Editing a nanobody against a DUF4936 domain-containing protein

The target is a DUF4936 domain-containing protein from Betaproteobacteria: MQTLFVYYKLPVTEHDKWRPQVEAFQNELRQKWSGLSTSLMQRPEATPEGIETWMEIYSHEKGVTQEIMDSIAALAIAHGLPPKRMAEFFIPLR

The starting nanobody, numbered sequentially like the target: DVQLQESGGGLVQAGGSLRLSCAASGSISRFTVMGWWRQAPGKEREFVARIMPTGSTLLADSVKGRFTISIDSAENTLALQMNRLKPEDTAVYYCFAVDDKAYWGQGTQVTVSS

Here is the predicted structure of the unmutated complex.
């Protein structure tokens, strides 16, 4: 069962701007995809240069399929989210 | 398979206006969102604007009040009206459309001279 991790860096000064936009984006995804679970996390501290790292986490009872991943990417584009979004799949430790 | 074709780019003086158009190979009513991103040389792509079938729009802060996004149902096109253009608006402008996945045009160059 694949879990998708999407992460990126943002200036701390833009935290309040982006938080509601990403939360609304994740709400929309949950409405579109029955059984999709989402969370939004960050590293505990920004860099000395004032850069935060955020992590979006996506899971589904049948795993995050390519169709779900494509939908996440397309909606991120449509919502104007920061474009340097890194994505990695993980599975439970075997 | 969807094809998107931008037109209307070109060279314009600062303070001037341009209108970009994006034509789709099929009916644009199939898409849940259409819009524009742009990319200046050596920079990351930047969101510009999007519109939904409901008429709801979102514009980037850098263009709000200067750009207007619209759909022309009769011509089956997406448009971006760009007013009070600045040199920093110089970029390749890409049309995008979204249904279950994203589609992109090839881009049209906009150059704003000082």
């Amino acid at each position: 069962m694949q879990t998708l991790f999407v992460y990126y860096k943002l200036p701390v000064t833009e935290h309040d701007k982006w938080r509601p936009q990403v939360e609304a984006f994740q709400n929309e995804l949950r409405q579109k995809w029955s059984g999709l679970s989402t969370s939004l996390m960050q590293r505990p501290e920004a860099t000395p240069e004032g850069i935060e790292t955020w992590m979006e986490i996506y899971s589904h009872e049948k795993g995050v399929t390519q169709e779900i991943m494509d939908s996440i990417a397309a909606l991120a584009i449509a919502h104007g989210l920061p474009p340097k979004r890194m994505a990695e799949f993980f599975i439970p430790l075997r | 398979d969807v094809q998107l074709q931008e037109s209307g780019g070109g060279l314009v003086q600062a303070g001037g206006s341009l209108r970009l158009s994006c034509a789709a190979s099929g009916s644009i009513s199939r898409f849940t969102v259409m819009g524009w991103w742009r990319q200046a040389p050596g920079k990351e792509r930047e969101f510009v604007a999007r519109i939904m079938p409901t008429g709801s729009t979102l514009l980037a802060d850098s263009v709000k009040g200067r750009f207007t996004i619209s759909i022309d149902s009769a011509e089956n096109t997406l448009a971006l009206q760009m007013n009070r253009l600045k040199p920093e608006d110089t970029a390749v402008y890409y049309c995008f459309a979204v249904d279950d996945k994203a589609y992109w045009g090839q881009g049209t160059q906009v150059t704003v001279s000082s």

All structures and binding outcomes here are computed predictions, not measurements.

Q: I need a binder at least as good as the starting design, our first parent. Does the variant with D100G and K101D in CDR3 clear that bar?

A: No, it is predicted to fall far short. The parent's D100 forms a salt bridge with target K32, despite lying near the like-charged target E67, while K101 grazes target A74. The variant cannot be placed reliably on the target. Glycine gives up the bridge and aspartate reverses a charge, but their effects cannot be separated.

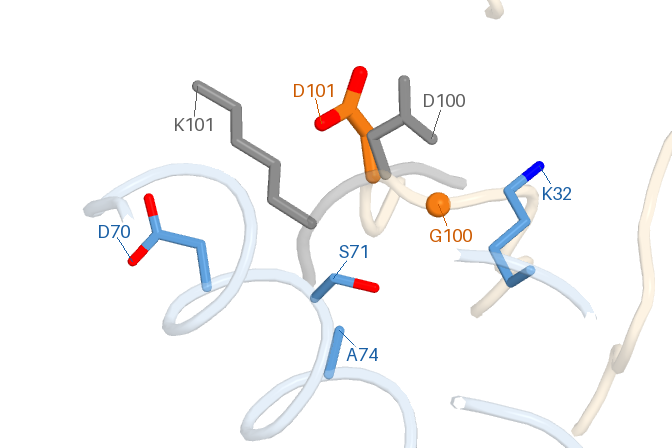
D100G and K101D near target K32, D70, S71 and A74, with old side chains gray, new ones orange and target residues blue. Each close-up shows one of several predicted models, with close polar atoms joined by dashes; the text goes by what most predictions agree on, which may be fewer bonds.

Q: If V33M in CDR1 and F96W in CDR3 were adopted, would they be worth keeping?

A: No, predicted binding declines sharply. In the parent, V33 rests on target A78, and F96 on target I77 and A78. No dependable pose emerges for the variant. Both replacements are larger, so they may crowd this helical patch.

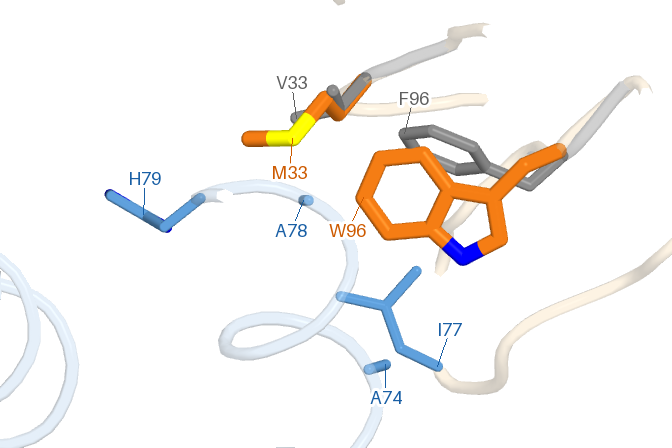
V33M and F96W laid onto the parent's pose, near target A74, I77, A78 and H79.

Q: Is there any binding benefit from R50L with L58K in CDR2?

A: None; the pair is a large predicted liability. The parent's R50 only brushes target A78, and L58 only brushes target H79. The variant's placement is uncertain, and such faint contacts do not explain the loss.

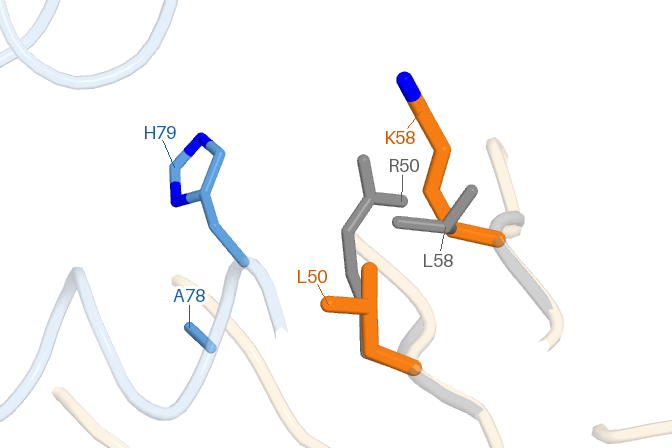
R50L and L58K laid onto the parent's pose, near target A78 and H79.

Q: How does F96L alter the way the binder recognises the target?

A: Predicted recognition worsens greatly. F96 lies against target I77 and A78, whereas the leucine variant finds no convincing pose. Leucine is also hydrophobic, so the broad, flat ring of phenylalanine seems to matter.

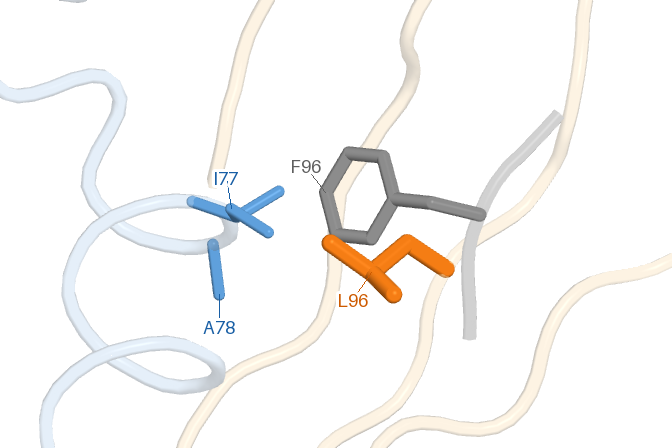
F96L beside target I77 and A78.

Q: Should we keep or toss V98I in CDR3?

A: Keep it; predicted binding improves. V98 packs against target A74 alone, while I98 also reaches target I77 and A78. The extra carbon plausibly covers more of this hydrophobic helix face. This variant becomes the parent.

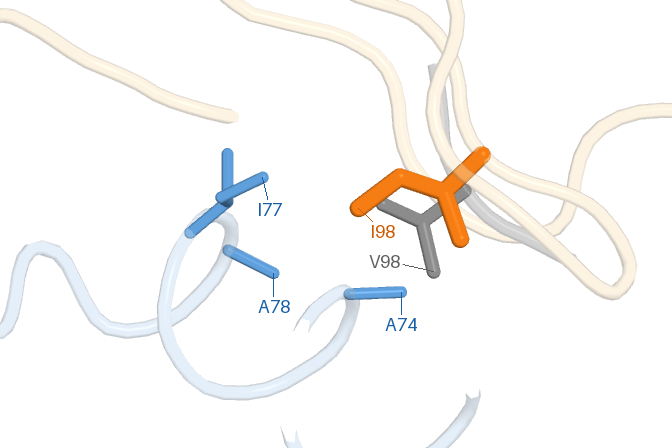
V98I beside target A74, I77 and A78.

Q: What is the effect of M52R with L58K in CDR2?

A: Positive, and the predicted gain is large. M52 has no lasting contact, but R52 forms a salt bridge with target E28. L58 merely skims target A78 and H79, but K58 hydrogen-bonds to target Q21 and the backbone of target H79. Both long, basic side chains find polar partners, so either may contribute, and R50L becomes the likelier culprit in the earlier CDR2 pair. Both edits join the parent.

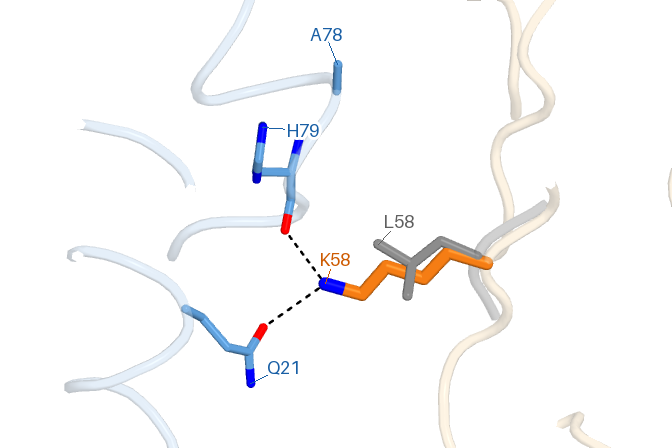
L58K beside target Q21, A78 and H79.

Q: Does the variant with D100N and K101Y at least match the parent?

A: No, it is predicted to fall well below it. The parent's D100 pairs with target K32, and K101 lightly touches target D70 and A74. The variant has no trustworthy pose. Removing both charges, or adding a bulky ring, may unsettle this part of CDR3.

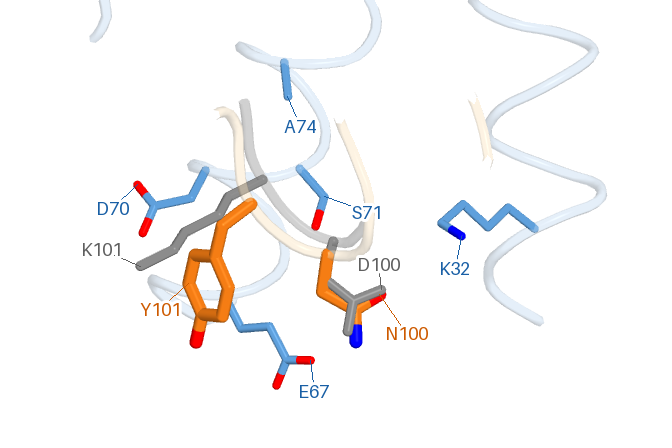
D100N and K101Y near target K32, E67, D70, S71 and A74.

Q: Would F96I and A102K, both in CDR3, be worth adopting?

A: No, modelled binding drops steeply. In the parent, F96 covers target I77 and A78, and the small A102 sits against target A74. The variant cannot be positioned with confidence. Losing the ring could be enough, though a long, charged lysine may also fit poorly here.

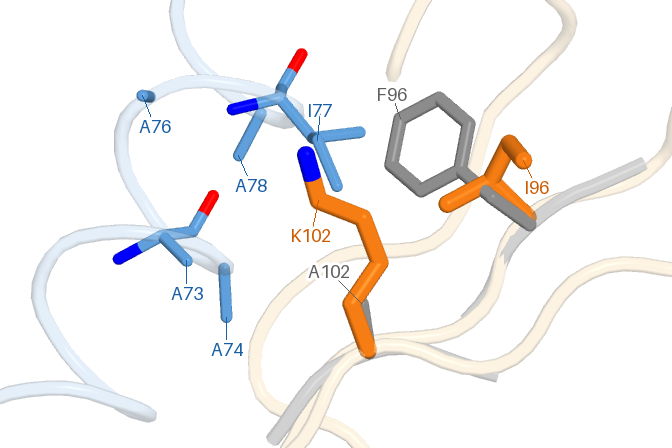
F96I and A102K laid onto the parent's pose, near target A73, A74, A76, I77 and A78.

Q: Does D99R in CDR3 bring any benefit?

A: Neither benefit nor harm is predicted. D99 only grazes target K32, and R99 makes no steady contact. The neighbouring D100 loses its salt bridge with target K32 but also escapes target E67, changes that may offset each other. The parent keeps D99.

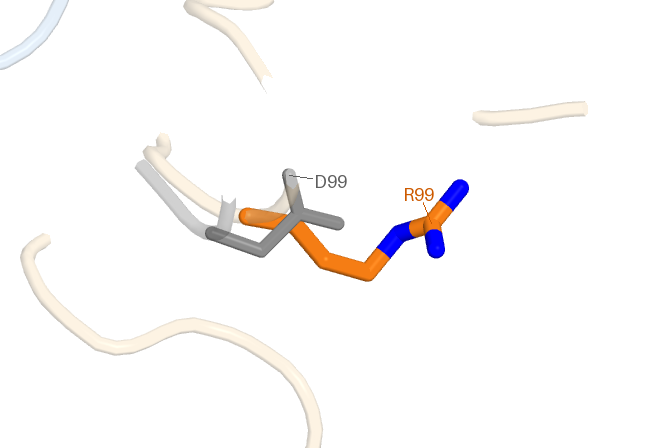
D99R, with no target residue close enough to be drawn.

Q: How does R50K change recognition of the target?

A: It is predicted to become much worse. R50 makes only glancing contact with target A78, yet lysine leaves the variant without a reliable pose. The contacts do not explain this, but positive charge alone appears insufficient at this position.

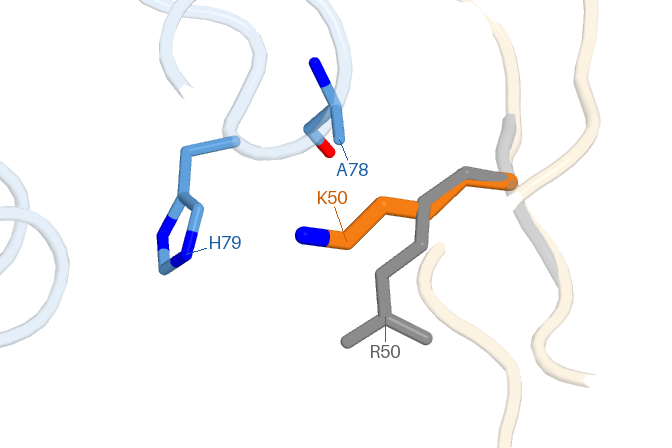
R50K laid onto the parent's pose, near target A78 and H79.

Q: Do we keep or toss D99N with A102S?

A: Toss them; predicted binding is far weaker. N99 brushes target K32 just as D99 does, and S102 packs on target A74 just as A102 does, so the contacts offer no explanation. A hydroxyl may be unwelcome against a nonpolar surface, but neither edit is isolated.

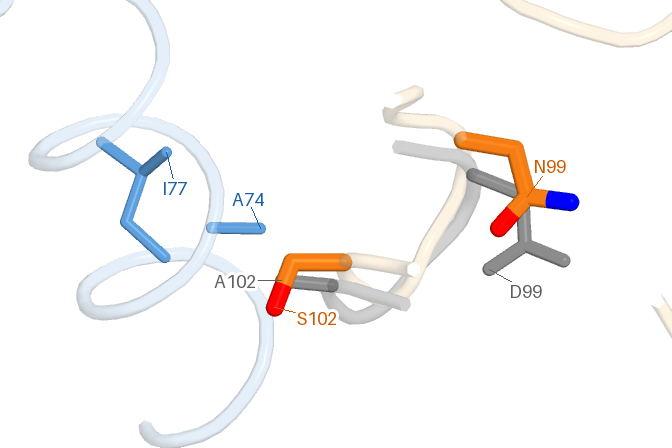
D99N and A102S, with target A74 and I77.

Q: What is the effect of R52H with A102P?

A: Negative, according to the prediction. The shorter, mostly uncharged H52 loses the salt bridge that R52 makes with target E28. P102 lies on target I77, where A102 lies on target A74. Binder I98, off target I77 in the current parent, regains that contact, while D100 parts from target K32 and E67. The added packing apparently does not repay the lost pairing.

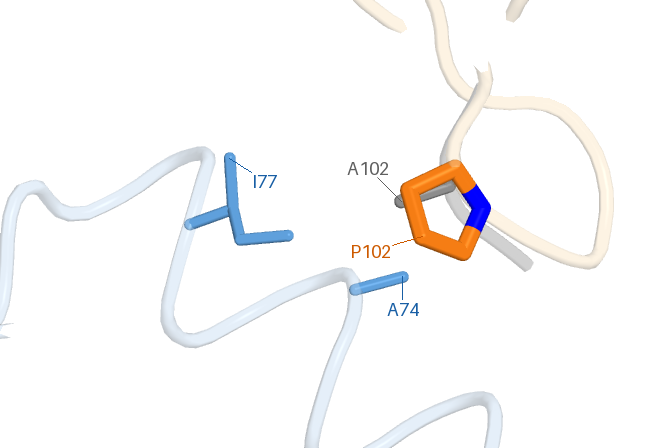
A102P beside target A74 and I77.

Q: On the current parent, does the F96L variant clear the bar?

A: No, it is predicted to miss by a wide margin. With the ring gone from target I77 and A78, there is again no credible pose. The new CDR2 contacts do not seem to compensate.

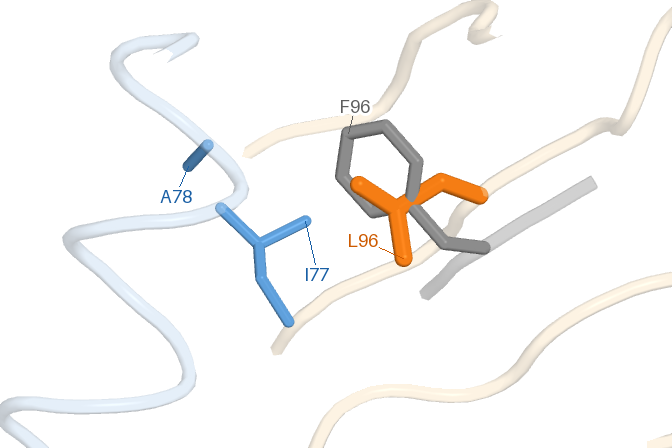
F96L with target I77 and A78.

Q: If T32E in CDR1 and D100G were adopted, would they be worth keeping?

A: Yes, predicted binding improves. Binder T32 has no steady contact, but binder E32 forms a salt bridge with target K32, although it sits near the like-charged target E28. G100 gives up the old bridge to that lysine and the clash of charge with target E67, and only skims target K32, D70, S71 and A74. The lysine thus changes partners, which may be why D100G is tolerated here, unlike alongside K101D. Both edits join the parent.

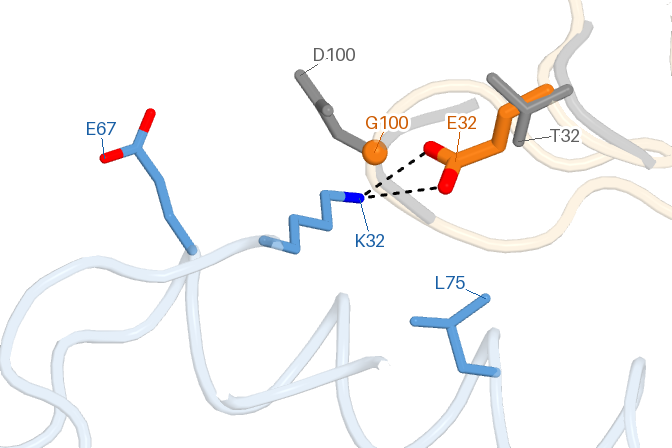
T32E and D100G near target K32, E67 and L75.

Q: Is there any benefit from K58T with I98L?

A: None; together they are a severe predicted liability. The short T58 loses both hydrogen bonds that K58 makes to target Q21 and H79. L98 packs on target A74 and L75, where I98 packs on target A74 and A78. Binder R50 gains a hydrogen bond to the backbone of target A78, apparently too little to compensate. Either edit could drive the loss.

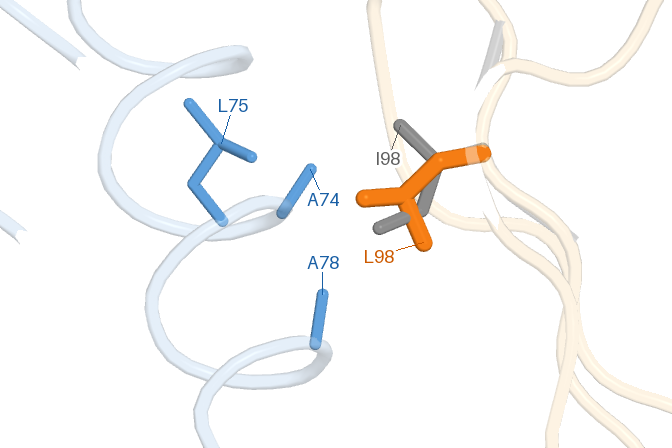
I98L beside target A74, L75 and A78.

Q: With binder E32 and G100 in place, how does F96L alter recognition?

A: Predicted recognition worsens, though less drastically than before. L96 keeps the contacts of F96 with target I77 and A78, but the surroundings shift. Binder V33 and F47 gain packing on target H79, and R50 on target A78. In the framework, W37 loses its packing on target G80 and P83, and E44 on target K84. The ring may help seat the framework against this target loop.

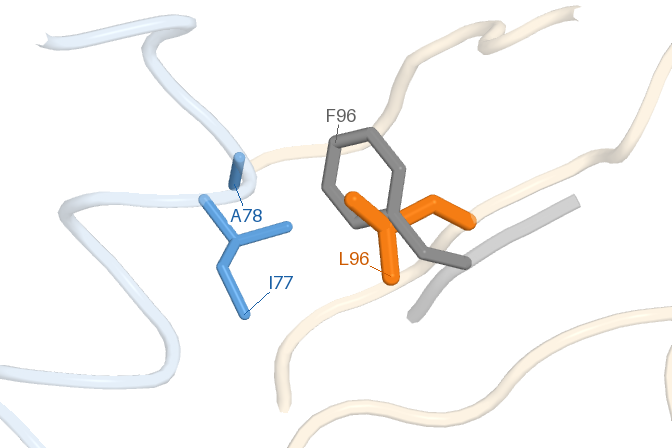
F96L next to target I77 and A78.

Q: Should we keep or toss I98V?

A: Either would do; predicted binding is about the same. I98 packs on target A74 and A78, while V98 retains only A74. The earlier advantage of isoleucine therefore seems to depend on the rest of the binder. The parent keeps I98.

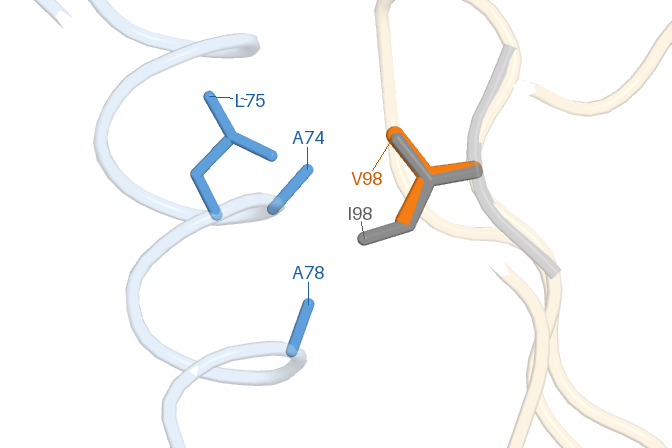
I98V beside target A74, L75 and A78.

The best design carries T32E, M52R, L58K, V98I and D100G. It has a confidently modelled interface and is predicted to bind far better than the start: DVQLQESGGGLVQAGGSLRLSCAASGSISRFEVMGWWRQAPGKEREFVARIRPTGSTKLADSVKGRFTISIDSAENTLALQMNRLKPEDTAVYYCFAIDGKAYWGQGTQVTVSS

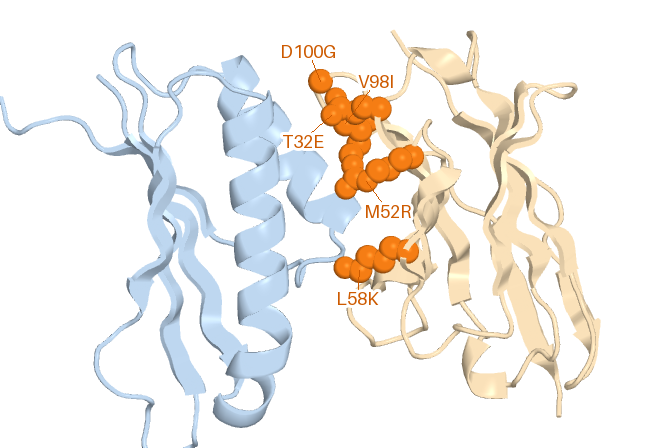
The final complex, with the target pale blue, the binder pale orange and side chains that differ from the start as orange spheres.

The predictions favor a hydrophobic core over the target helix bearing A74, I77 and A78, supplied by binder V33, F96, I98, A102 and W104. Phenylalanine is preferred at 96, and isoleucine or valine suits 98. In the framework, W37 hydrogen-bonds to the backbone of target I77 and packs on target I77, G80 and P83, while F47 covers target G80 and E44 pairs with target K84.

Around that core, the predictions favor polar side chains that reach their partners: binder R52 for target E28, binder K58 for target Q21 and the H79 backbone, and binder E32, introduced with G100, for target K32. They argue against replacing F96 or R50, even conservatively. Shortening R52 or K58, enlarging V33, and changing K101 or A102 also call for caution, although those edits appear only in pairs.